# Reading the interface between an antibody Fv and a BrnT family toxin

The starting design is an antibody Fv, made of heavy-chain (HC) and light-chain (LC) variable domains, modelled against a bacterial BrnT family toxin. All structures and binding outcomes here are computed, not measured.

Target sequence: MPLYFFHWTEDIIEHLTLNGVSPDDFETVVMDEASEVTTSRSTGRPVRIGFTDDGRLLLCVFDWIDDQETEIEPRTAYEIHA

Starting design: VH: QVQLQESGPGLVKPSETLSLTCTVSGFSIYYDVFHWVRQAPGKGLEWLGVIYSTGRAYYNTPFTSRLTISVDTSKNQFSLKLSSVTAADTAVYYCARIRSPSEIHWGQGTLVTVSS VL: EIVLTQSPDFQSVTPKEKVTITCRASQSVNNYLHWYQQKPDQSPKLLIKHASTLLSGIPSRFSGSGSGTDFTLTINSLEAEDAATYYCQQVNSFPLTFGQGTKLEIK

In silico complex, binder last:
């Protein structure tokens, strides 16, 4: 797992907060090697699916903002249920 | 303007714990990545570890049993504790804040000598 | 753990000559390799990120190349101020690691 950098904006933080997701929740899921790596079918955006420290299963969506895929711009995240 | 300053005792006795604090000014330290790197006199750079604002830390293999890195976002500080030090731990210790591969801010470094 | 081996350990060079420093990784680091310059009594300075991308403010005589396991830093006409120690660093996987360094001196 490469060293990642997260580029948060106030608008995105507010959006995630409405979904009950903190920046800490998002970063935990994306940086967990056990998280599922996939892509959004509707947008093609990168997706990570994994657990927060308190046991919630999140789906995290972001953009790569660099060609080397180390700089992440968070877009949305929400809890998912089986 | 971002500035980093290492602080702590310049002299530590063998078997004791080396403690350093890096104070960051010019912004809040949420959402950043913070590194500790050291350099023994006349030697190369040695990566010690990194901490994210979430408190998740990654350590270099030789240090996993004796090194703790922590962050206090309310004080804009991150810290290093290295237990059971010996003369081999004598080095200049650097802290660094990295927001992206293009945005890196280094402290000036502080020499820590381990001697009785 | 990924070991980075630099060559040479030390080189004495004449100004205006081309200098090549290599870094070999024990396993692939893709393009996640950085080059640092360190002058005596100074903090390290990042020259090149991601194998080949020159940082703003770094002279164009510096360039980087390579991917996977074999990487090269090139100084195309050495200047006197380029006398320093150069380090590669991989950021592909934890633990992050530095090469042992290459010291350049002016003849």
């Amino acid at each position: 797992m490469p060293l990642y950098f997260f580029h948060w904006t106030e608008d995105i933080i507010e959006h995630l907060t409405l979904n009950g997701v903190s920046p800490d929740d998002f970063e935990t899921v994306v940086m967990d090697e056990a998280s599922e790596v996939t892509t959004s079918r509707s947008t093609g955006r990168p997706v990570r699916i994994g657990f927060t420290d308190d046991g919630r299963l999140l789906l995290c969506v972001f953009d790569w903002i660099d060609d080397q895929e180390t700089e992440i711009e968070p877009r949305t995240a929400y809890e998912i249920h089986a | 303007q971002v500035q980093l300053q290492e602080s702590g005792p310049g002299l530590v006795k063998p078997s004791e714990t080396l403690s350093l604090t890096c104070t960051v000014s010019g912004f809040s330290i949420y959402y950043d990545v913070f590194h500790w790197v050291r350099q023994a006199p006349g030697k190369g750079l040695e990566w010690l570890g990194v901490i994210y604002s979430t408190g998740r830390a990654y350590y270099n293999t030789p240090f996993t049993s004796r090194l703790t890195i922590s962050v206090d976002t309310s004080k804009n500080q991150f810290s290093l504790k290295l237990s059971s030090v010996t003369a081999a731990d004598t080095a200049v210790y650097y802290c660094a804040r990295i927001r992206s591969p293009s945005e890196i801010h280094w402290g000036q470094g502080t020499l820590v000598t381990v001697s009785s | 753990e990924i070991v980075l081996t630099q060559s040479p350990d030390f080189q004495s060079v004449t100004p205006k000559e081309k200098v090549t420093i290599t870094c070999r990784a024990s396993q692939s680091v893709n393009n996640y390799l950085h080059w640092y310059q360190q002058k005596p009594d100074q903090s390290p300075k990042l020259l090149i990120k991601h194998a080949s991308t020159l940082l703003s403010g770094i002279p164009s005589r510096f360039s980087g190349s390579g991917s996977g396991t074999d990487f090269t830093l090139t100084i195309n006409s050495l200047e006197a101020e380029d006398a320093a120690t150069y380090y590669c660093q991989q950021v592909n996987s934890f633990p992050l690691t530095f090469g042992q360094g290459t010291k350049l001196e002016i003849k």

Numbering runs sequentially along each chain and follows no antibody scheme. Binder residues are marked HC or LC.

The Fv sits mainly across the target's N-terminal stretch. LC Val91 and LC Phe94 meet target Leu3, while HC Val33, HC Ile98 and HC Pro101 gather around target Phe5 on a strand. CDR-H2 reaches the helical target residues Glu27, Thr28 and Met31, and CDR-L1 and CDR-L2 face target Gln68 and Thr70 in a loop.

Each step changes the parent, meaning the best design so far, and is compared with it.

## Step 1: HC I98P

What happens when proline replaces isoleucine in CDR-H3?

Result: The variant is predicted to bind far worse. HC Ile98 rests against target Phe5, but with proline the complex cannot be placed reliably. Proline restricts the backbone and removes an amide hydrogen, so it may distort the loop. The parent stays.

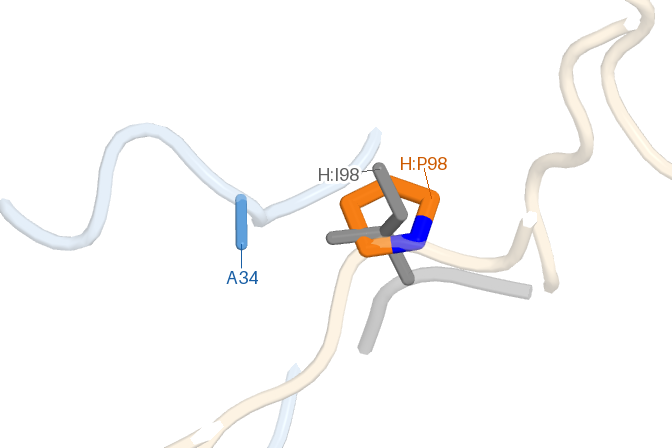
HC I98P near target Ala34, with the old binder laid onto the new pose, the old side chain in gray, the new in orange and target residues in blue. Only one of the repeated predictions is pictured each time, with dashes for its possible hydrogen bonds; some don't hold up in repeat predictions, and the text doesn't count them.

## Step 2: LC Y32L/V91T

How do leucine in CDR-L1 and threonine in CDR-L3 fare together?

Result: The calculation favors the pair, and this variant becomes the parent. LC Tyr32 touched target Pro2 and Thr70 and hydrogen-bonded to the Gln68 backbone, whereas leucine lies against Gln68 and Thr70. LC Thr91 keeps valine's packing and backbone hydrogen bond with target Leu3. This step alone cannot divide the credit.

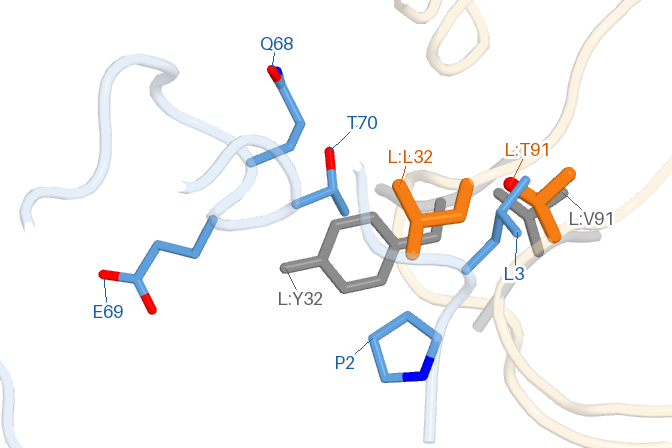
LC Y32L/V91T with target Pro2, Leu3, Gln68 and Thr70.

## Step 3: LC L32Y

What if tyrosine returns while LC Thr91 remains?

Result: Predicted binding is about the same, so the parent keeps leucine. Tyrosine recovers its contact with target Pro2 and its bond to the Gln68 backbone without a net benefit. Since either residue serves, LC V91T probably accounts for the previous gain.

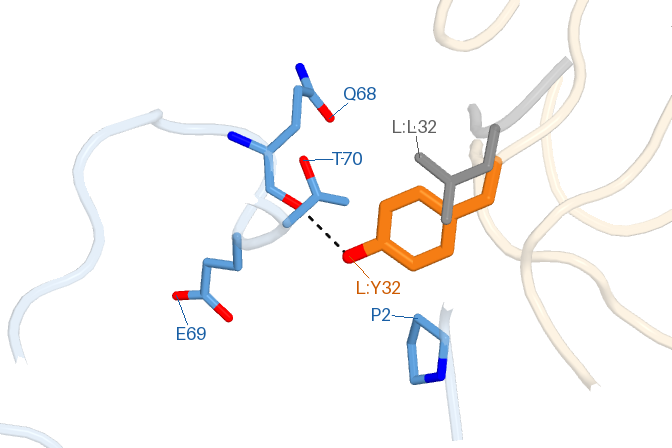
LC L32Y with target Pro2, Gln68 and Thr70.

## Step 4: LC N92T

Does exchanging asparagine for threonine in CDR-L3 matter?

Result: The change is predicted to be harmless but is not adopted. Both residues only graze target Met1 and Pro2, which suggests that little depends on this side chain.

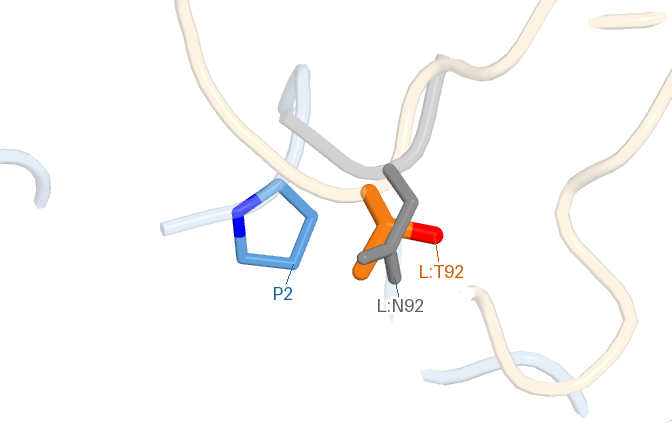
LC N92T beside target Pro2.

## Step 5: HC Y52V/T54K

What follows from putting valine and lysine into CDR-H2?

Result: This is a far poorer predicted binder, and the parent stands. HC Tyr52 hydrogen-bonds to the backbone of target Tyr4 and presses against Phe6 and Met31. HC Thr54 fits against target Pro23, Asp24 and Glu27, with a hydrogen bond to the last. Their replacements scarcely reach the target, and either loss could contribute.

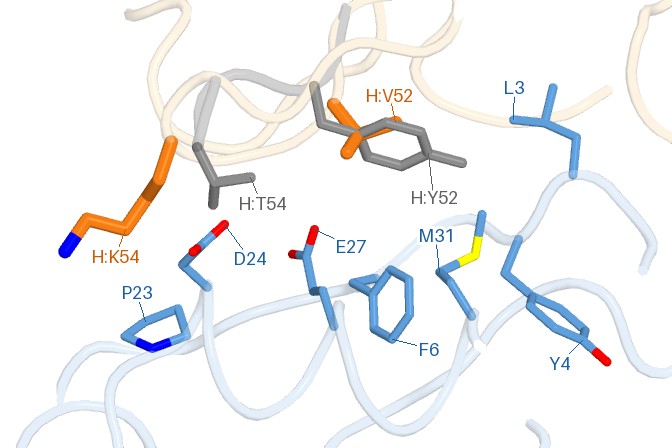
HC Y52V/T54K with target Tyr4, Phe6, Pro23, Asp24, Glu27 and Met31.

## Step 6: HC Y52L

How does leucine do here, with HC Thr54 left in place?

Result: It is strongly disfavored by the calculation and is dropped. Leucine merely brushes target Glu27, giving up the bond to Tyr4 and the packing against Phe6 and Met31. Hydrophobicity alone apparently cannot replace the reach of tyrosine's ring and hydroxyl.

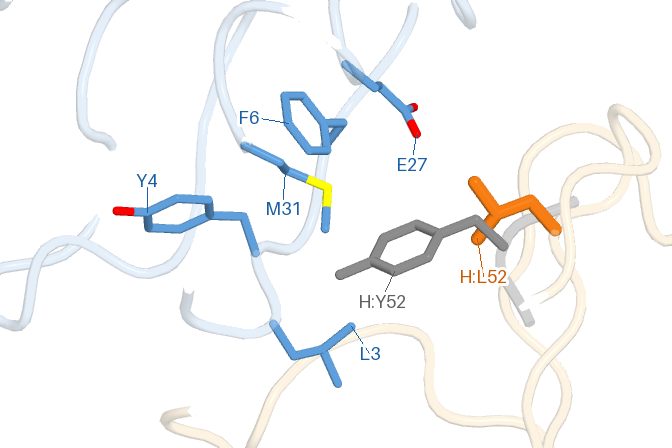
HC Y52L with target Tyr4, Phe6, Glu27 and Met31.

## Step 7: LC N92R

What does a long, positively charged side chain do in CDR-L3?

Result: The calculation finds little difference, and the parent is retained. Like asparagine and threonine, arginine makes only glancing contact with target Met1 and Pro2, consistent with a tolerant position at the rim.

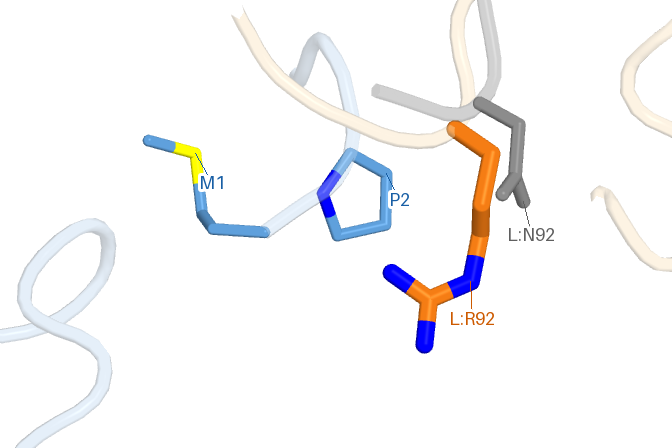
LC N92R beside target Met1 and Pro2.

## Step 8: HC Y58Q

What is the effect of trading this CDR-H2 tyrosine for glutamine?

Result: The change is predicted to be very harmful and is set aside. HC Tyr58 lies against target Met1 and Met31, and methionines generally pair well with aromatic rings. Losing that surface may explain the outcome, although the variant's placement is too uncertain to assign contacts.

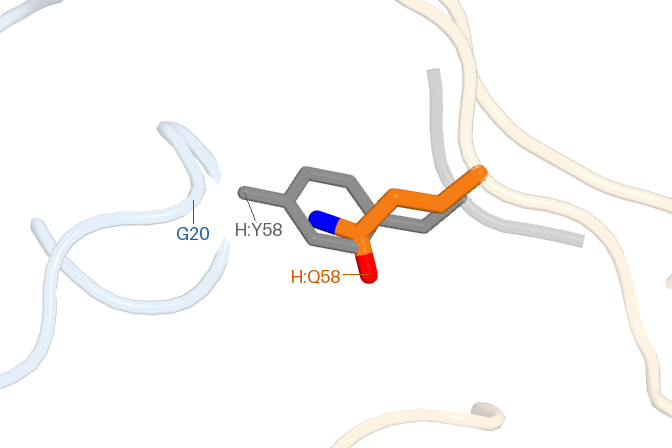
HC Y58Q near target Gly20, with the old binder laid onto the new pose.

## Step 9: HC R56K / LC L96G

How does the design respond to lysine in CDR-H2 and glycine in CDR-L3?

Result: It is predicted to bind much worse, so neither change is kept. Lysine preserves the salt bridge from HC Arg56 to target Asp53 but loses the hydrogen bond and packing with Thr28. LC Leu96 lightly touched target Leu3, while glycine makes no lasting contact, and LC Thr91 also loses its packing there. The two effects cannot be separated.

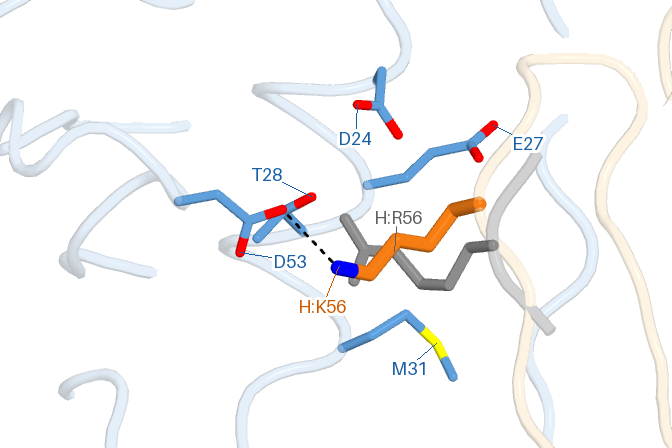
HC R56K with target Asp24, Thr28 and Asp53.

## Step 10: LC L32F/F94K

What if CDR-L1 gains a phenylalanine while CDR-L3 trades one for lysine?

Result: The calculation disfavors the pair, leaving the parent in place. LC Phe32 adds contact with target Pro2, while LC Lys94 keeps target Leu3 but loses Met1. LC Thr91 also loses its hold on target Leu3, though new hydrogen bonds form elsewhere. A disturbed grip on the N-terminus is plausible, but neither change is tested alone.

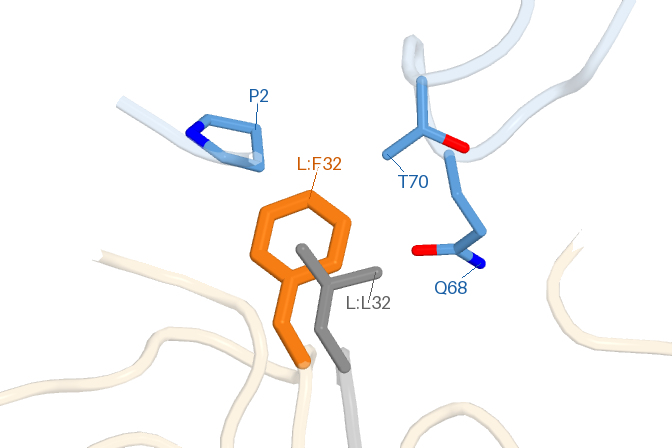
LC L32F with target Pro2, Gln68 and Thr70.

## Step 11: LC T91I

How does isoleucine compare with threonine in CDR-L3?

Result: Isoleucine gives a much poorer predicted binder, so threonine stays. The backbone hydrogen bond to target Leu3 survives, but the packing against it disappears. Valine and threonine both pack there, suggesting that isoleucine is too large to settle in the same way.

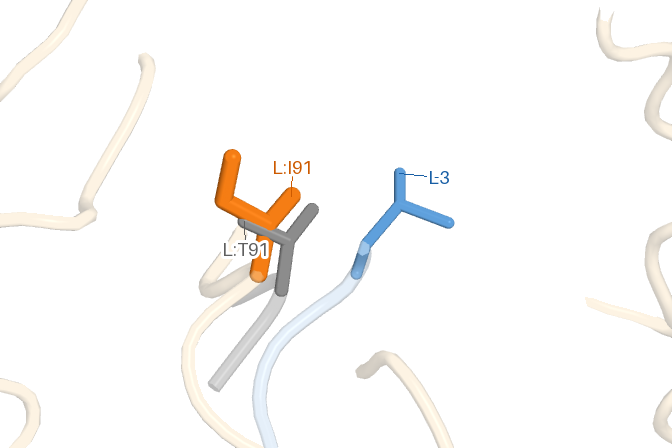
LC T91I beside target Leu3.

## Step 12: HC V33T

What comes of swapping a methyl group for a hydroxyl in CDR-H1?

Result: The change is predicted to be helpful and enters the parent. In the outgoing parent, HC Val33 only skims target Leu3, Tyr4 and Phe5, whereas threonine sits against Phe5. That closer fit may explain the gain, as no hydrogen bond from threonine to the target appears.

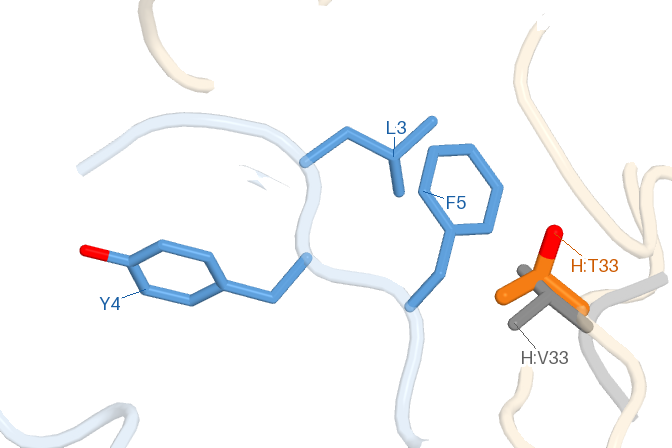
HC V33T with target Leu3, Tyr4 and Phe5.

## Step 13: HC T33L

What does the larger leucine do at the same position?

Result: The variant is predicted to bind worse, and threonine remains. Leucine reaches target Leu3 as well as Phe5, but HC His35 loses its packing with target Leu3, and HC Tyr52 with target Tyr4. The extra bulk seems to displace useful neighbors.

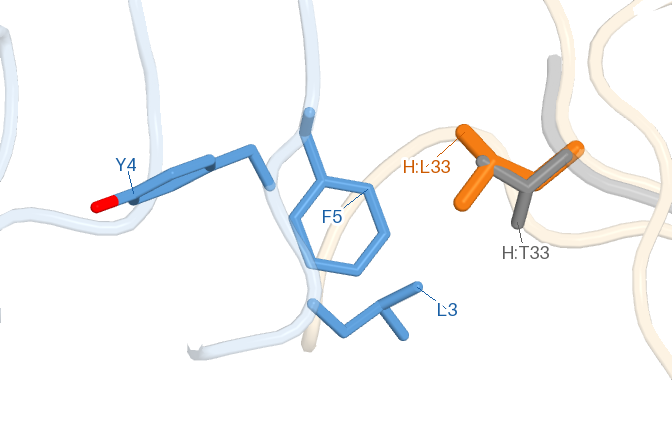
HC T33L with target Leu3, Tyr4 and Phe5.

## Step 14: HC Y31S

What happens when a CDR-H1 tyrosine becomes serine?

Result: This is a better predicted binder and becomes the parent. HC Tyr31 leaned on target His7 and Trp8 and hydrogen-bonded to the Trp8 backbone. Serine gives up that packing but bonds to the backbones of both Phe6 and Trp8. A short polar residue appears to suit this stretch of main chain.

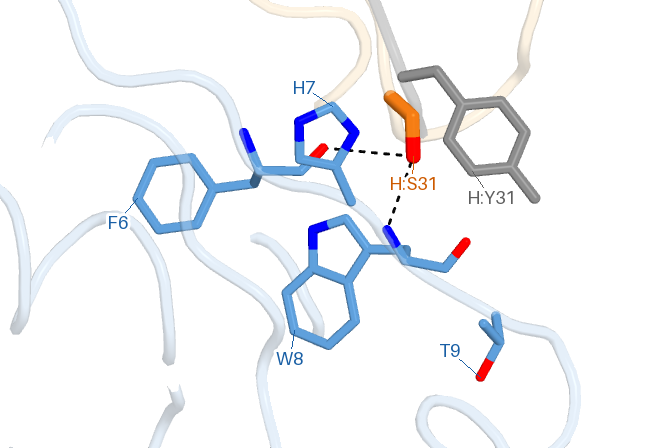
HC Y31S with target Phe6, His7 and Trp8.

## Step 15: HC I98P

How does proline in CDR-H3 fare in the current parent?

Result: The calculation again strongly disfavors it, and isoleucine stays. This time proline keeps the contact with target Phe5, although HC Tyr52 loses its packing against target Tyr4. The contacts hardly explain so large a drop, and backbone strain remains a possibility.

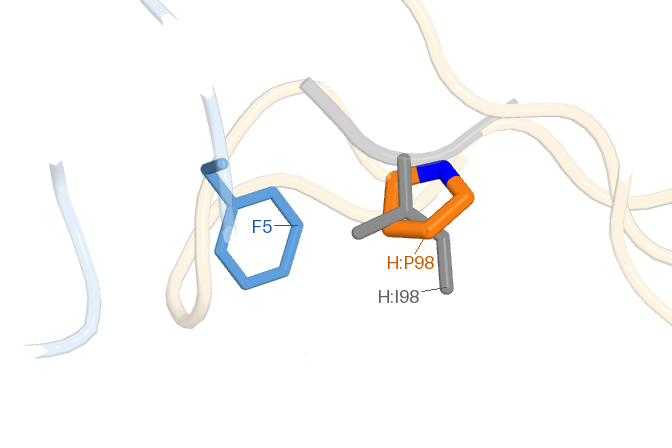
HC I98P beside target Phe5.

## Step 16: HC Y58F

What is the effect of removing this tyrosine's hydroxyl?

Result: The change is predicted to be harmless, with no gain to displace the parent. Phenylalanine still meets target Met1 and Met31, which, taken with the glutamine variant, points to the ring as the useful feature. HC Arg56 loses its salt bridges to target Asp24 and Asp53, so these may be dispensable.

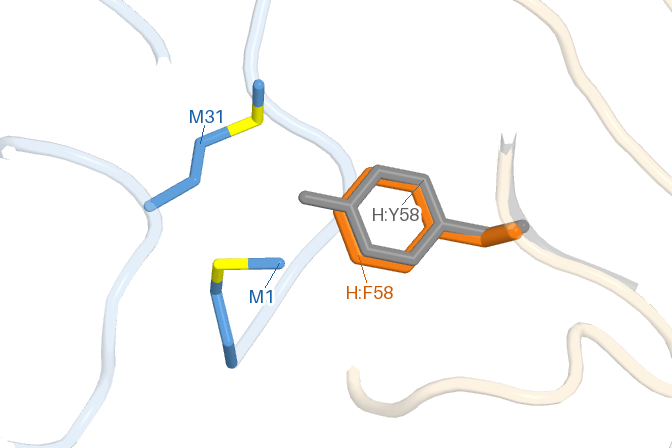
HC Y58F with target Met1 and Met31.

## The final design

The best design comes from step 14 and carries HC Y31S/V33T and LC Y32L/V91T. It is predicted to bind far better than the start, with a confidently modelled interface.

Final sequence: VH: QVQLQESGPGLVKPSETLSLTCTVSGFSIYSDTFHWVRQAPGKGLEWLGVIYSTGRAYYNTPFTSRLTISVDTSKNQFSLKLSSVTAADTAVYYCARIRSPSEIHWGQGTLVTVSS VL: EIVLTQSPDFQSVTPKEKVTITCRASQSVNNLLHWYQQKPDQSPKLLIKHASTLLSGIPSRFSGSGSGTDFTLTINSLEAEDAATYYCQQTNSFPLTFGQGTKLEIK

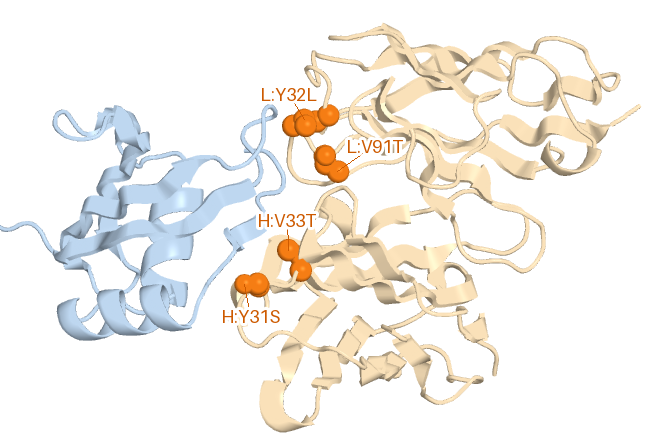
The whole final complex, with the target in pale blue, the binder in pale orange and side chains that differ from the start as orange spheres.

## What this target wants from a binder

The predictions favor a close fit along target Met1 to Trp8, combining backbone hydrogen bonds with hydrophobic packing. Small hydroxyl-bearing residues do best at three positions: HC Ser31 beside the target backbone, HC Thr33 near target Phe5 and LC Thr91 against target Leu3.

They also favor aromatic rings in CDR-H2: tyrosine at HC 52 to reach target Tyr4, Phe6 and Met31, and tyrosine or phenylalanine at HC 58 against the two methionines. HC Ile98 suits target Phe5. HC Thr54, HC Arg56, LC Phe94 and LC Leu96 are reasonable to keep, though they are changed only in pairs. There is more freedom at LC 32, which accepts leucine or tyrosine, and at LC 92, which accepts asparagine, threonine or arginine.

The calculations argue against proline at HC 98, loss of the ring at HC 52 or HC 58, and added bulk at HC 33 or LC 91.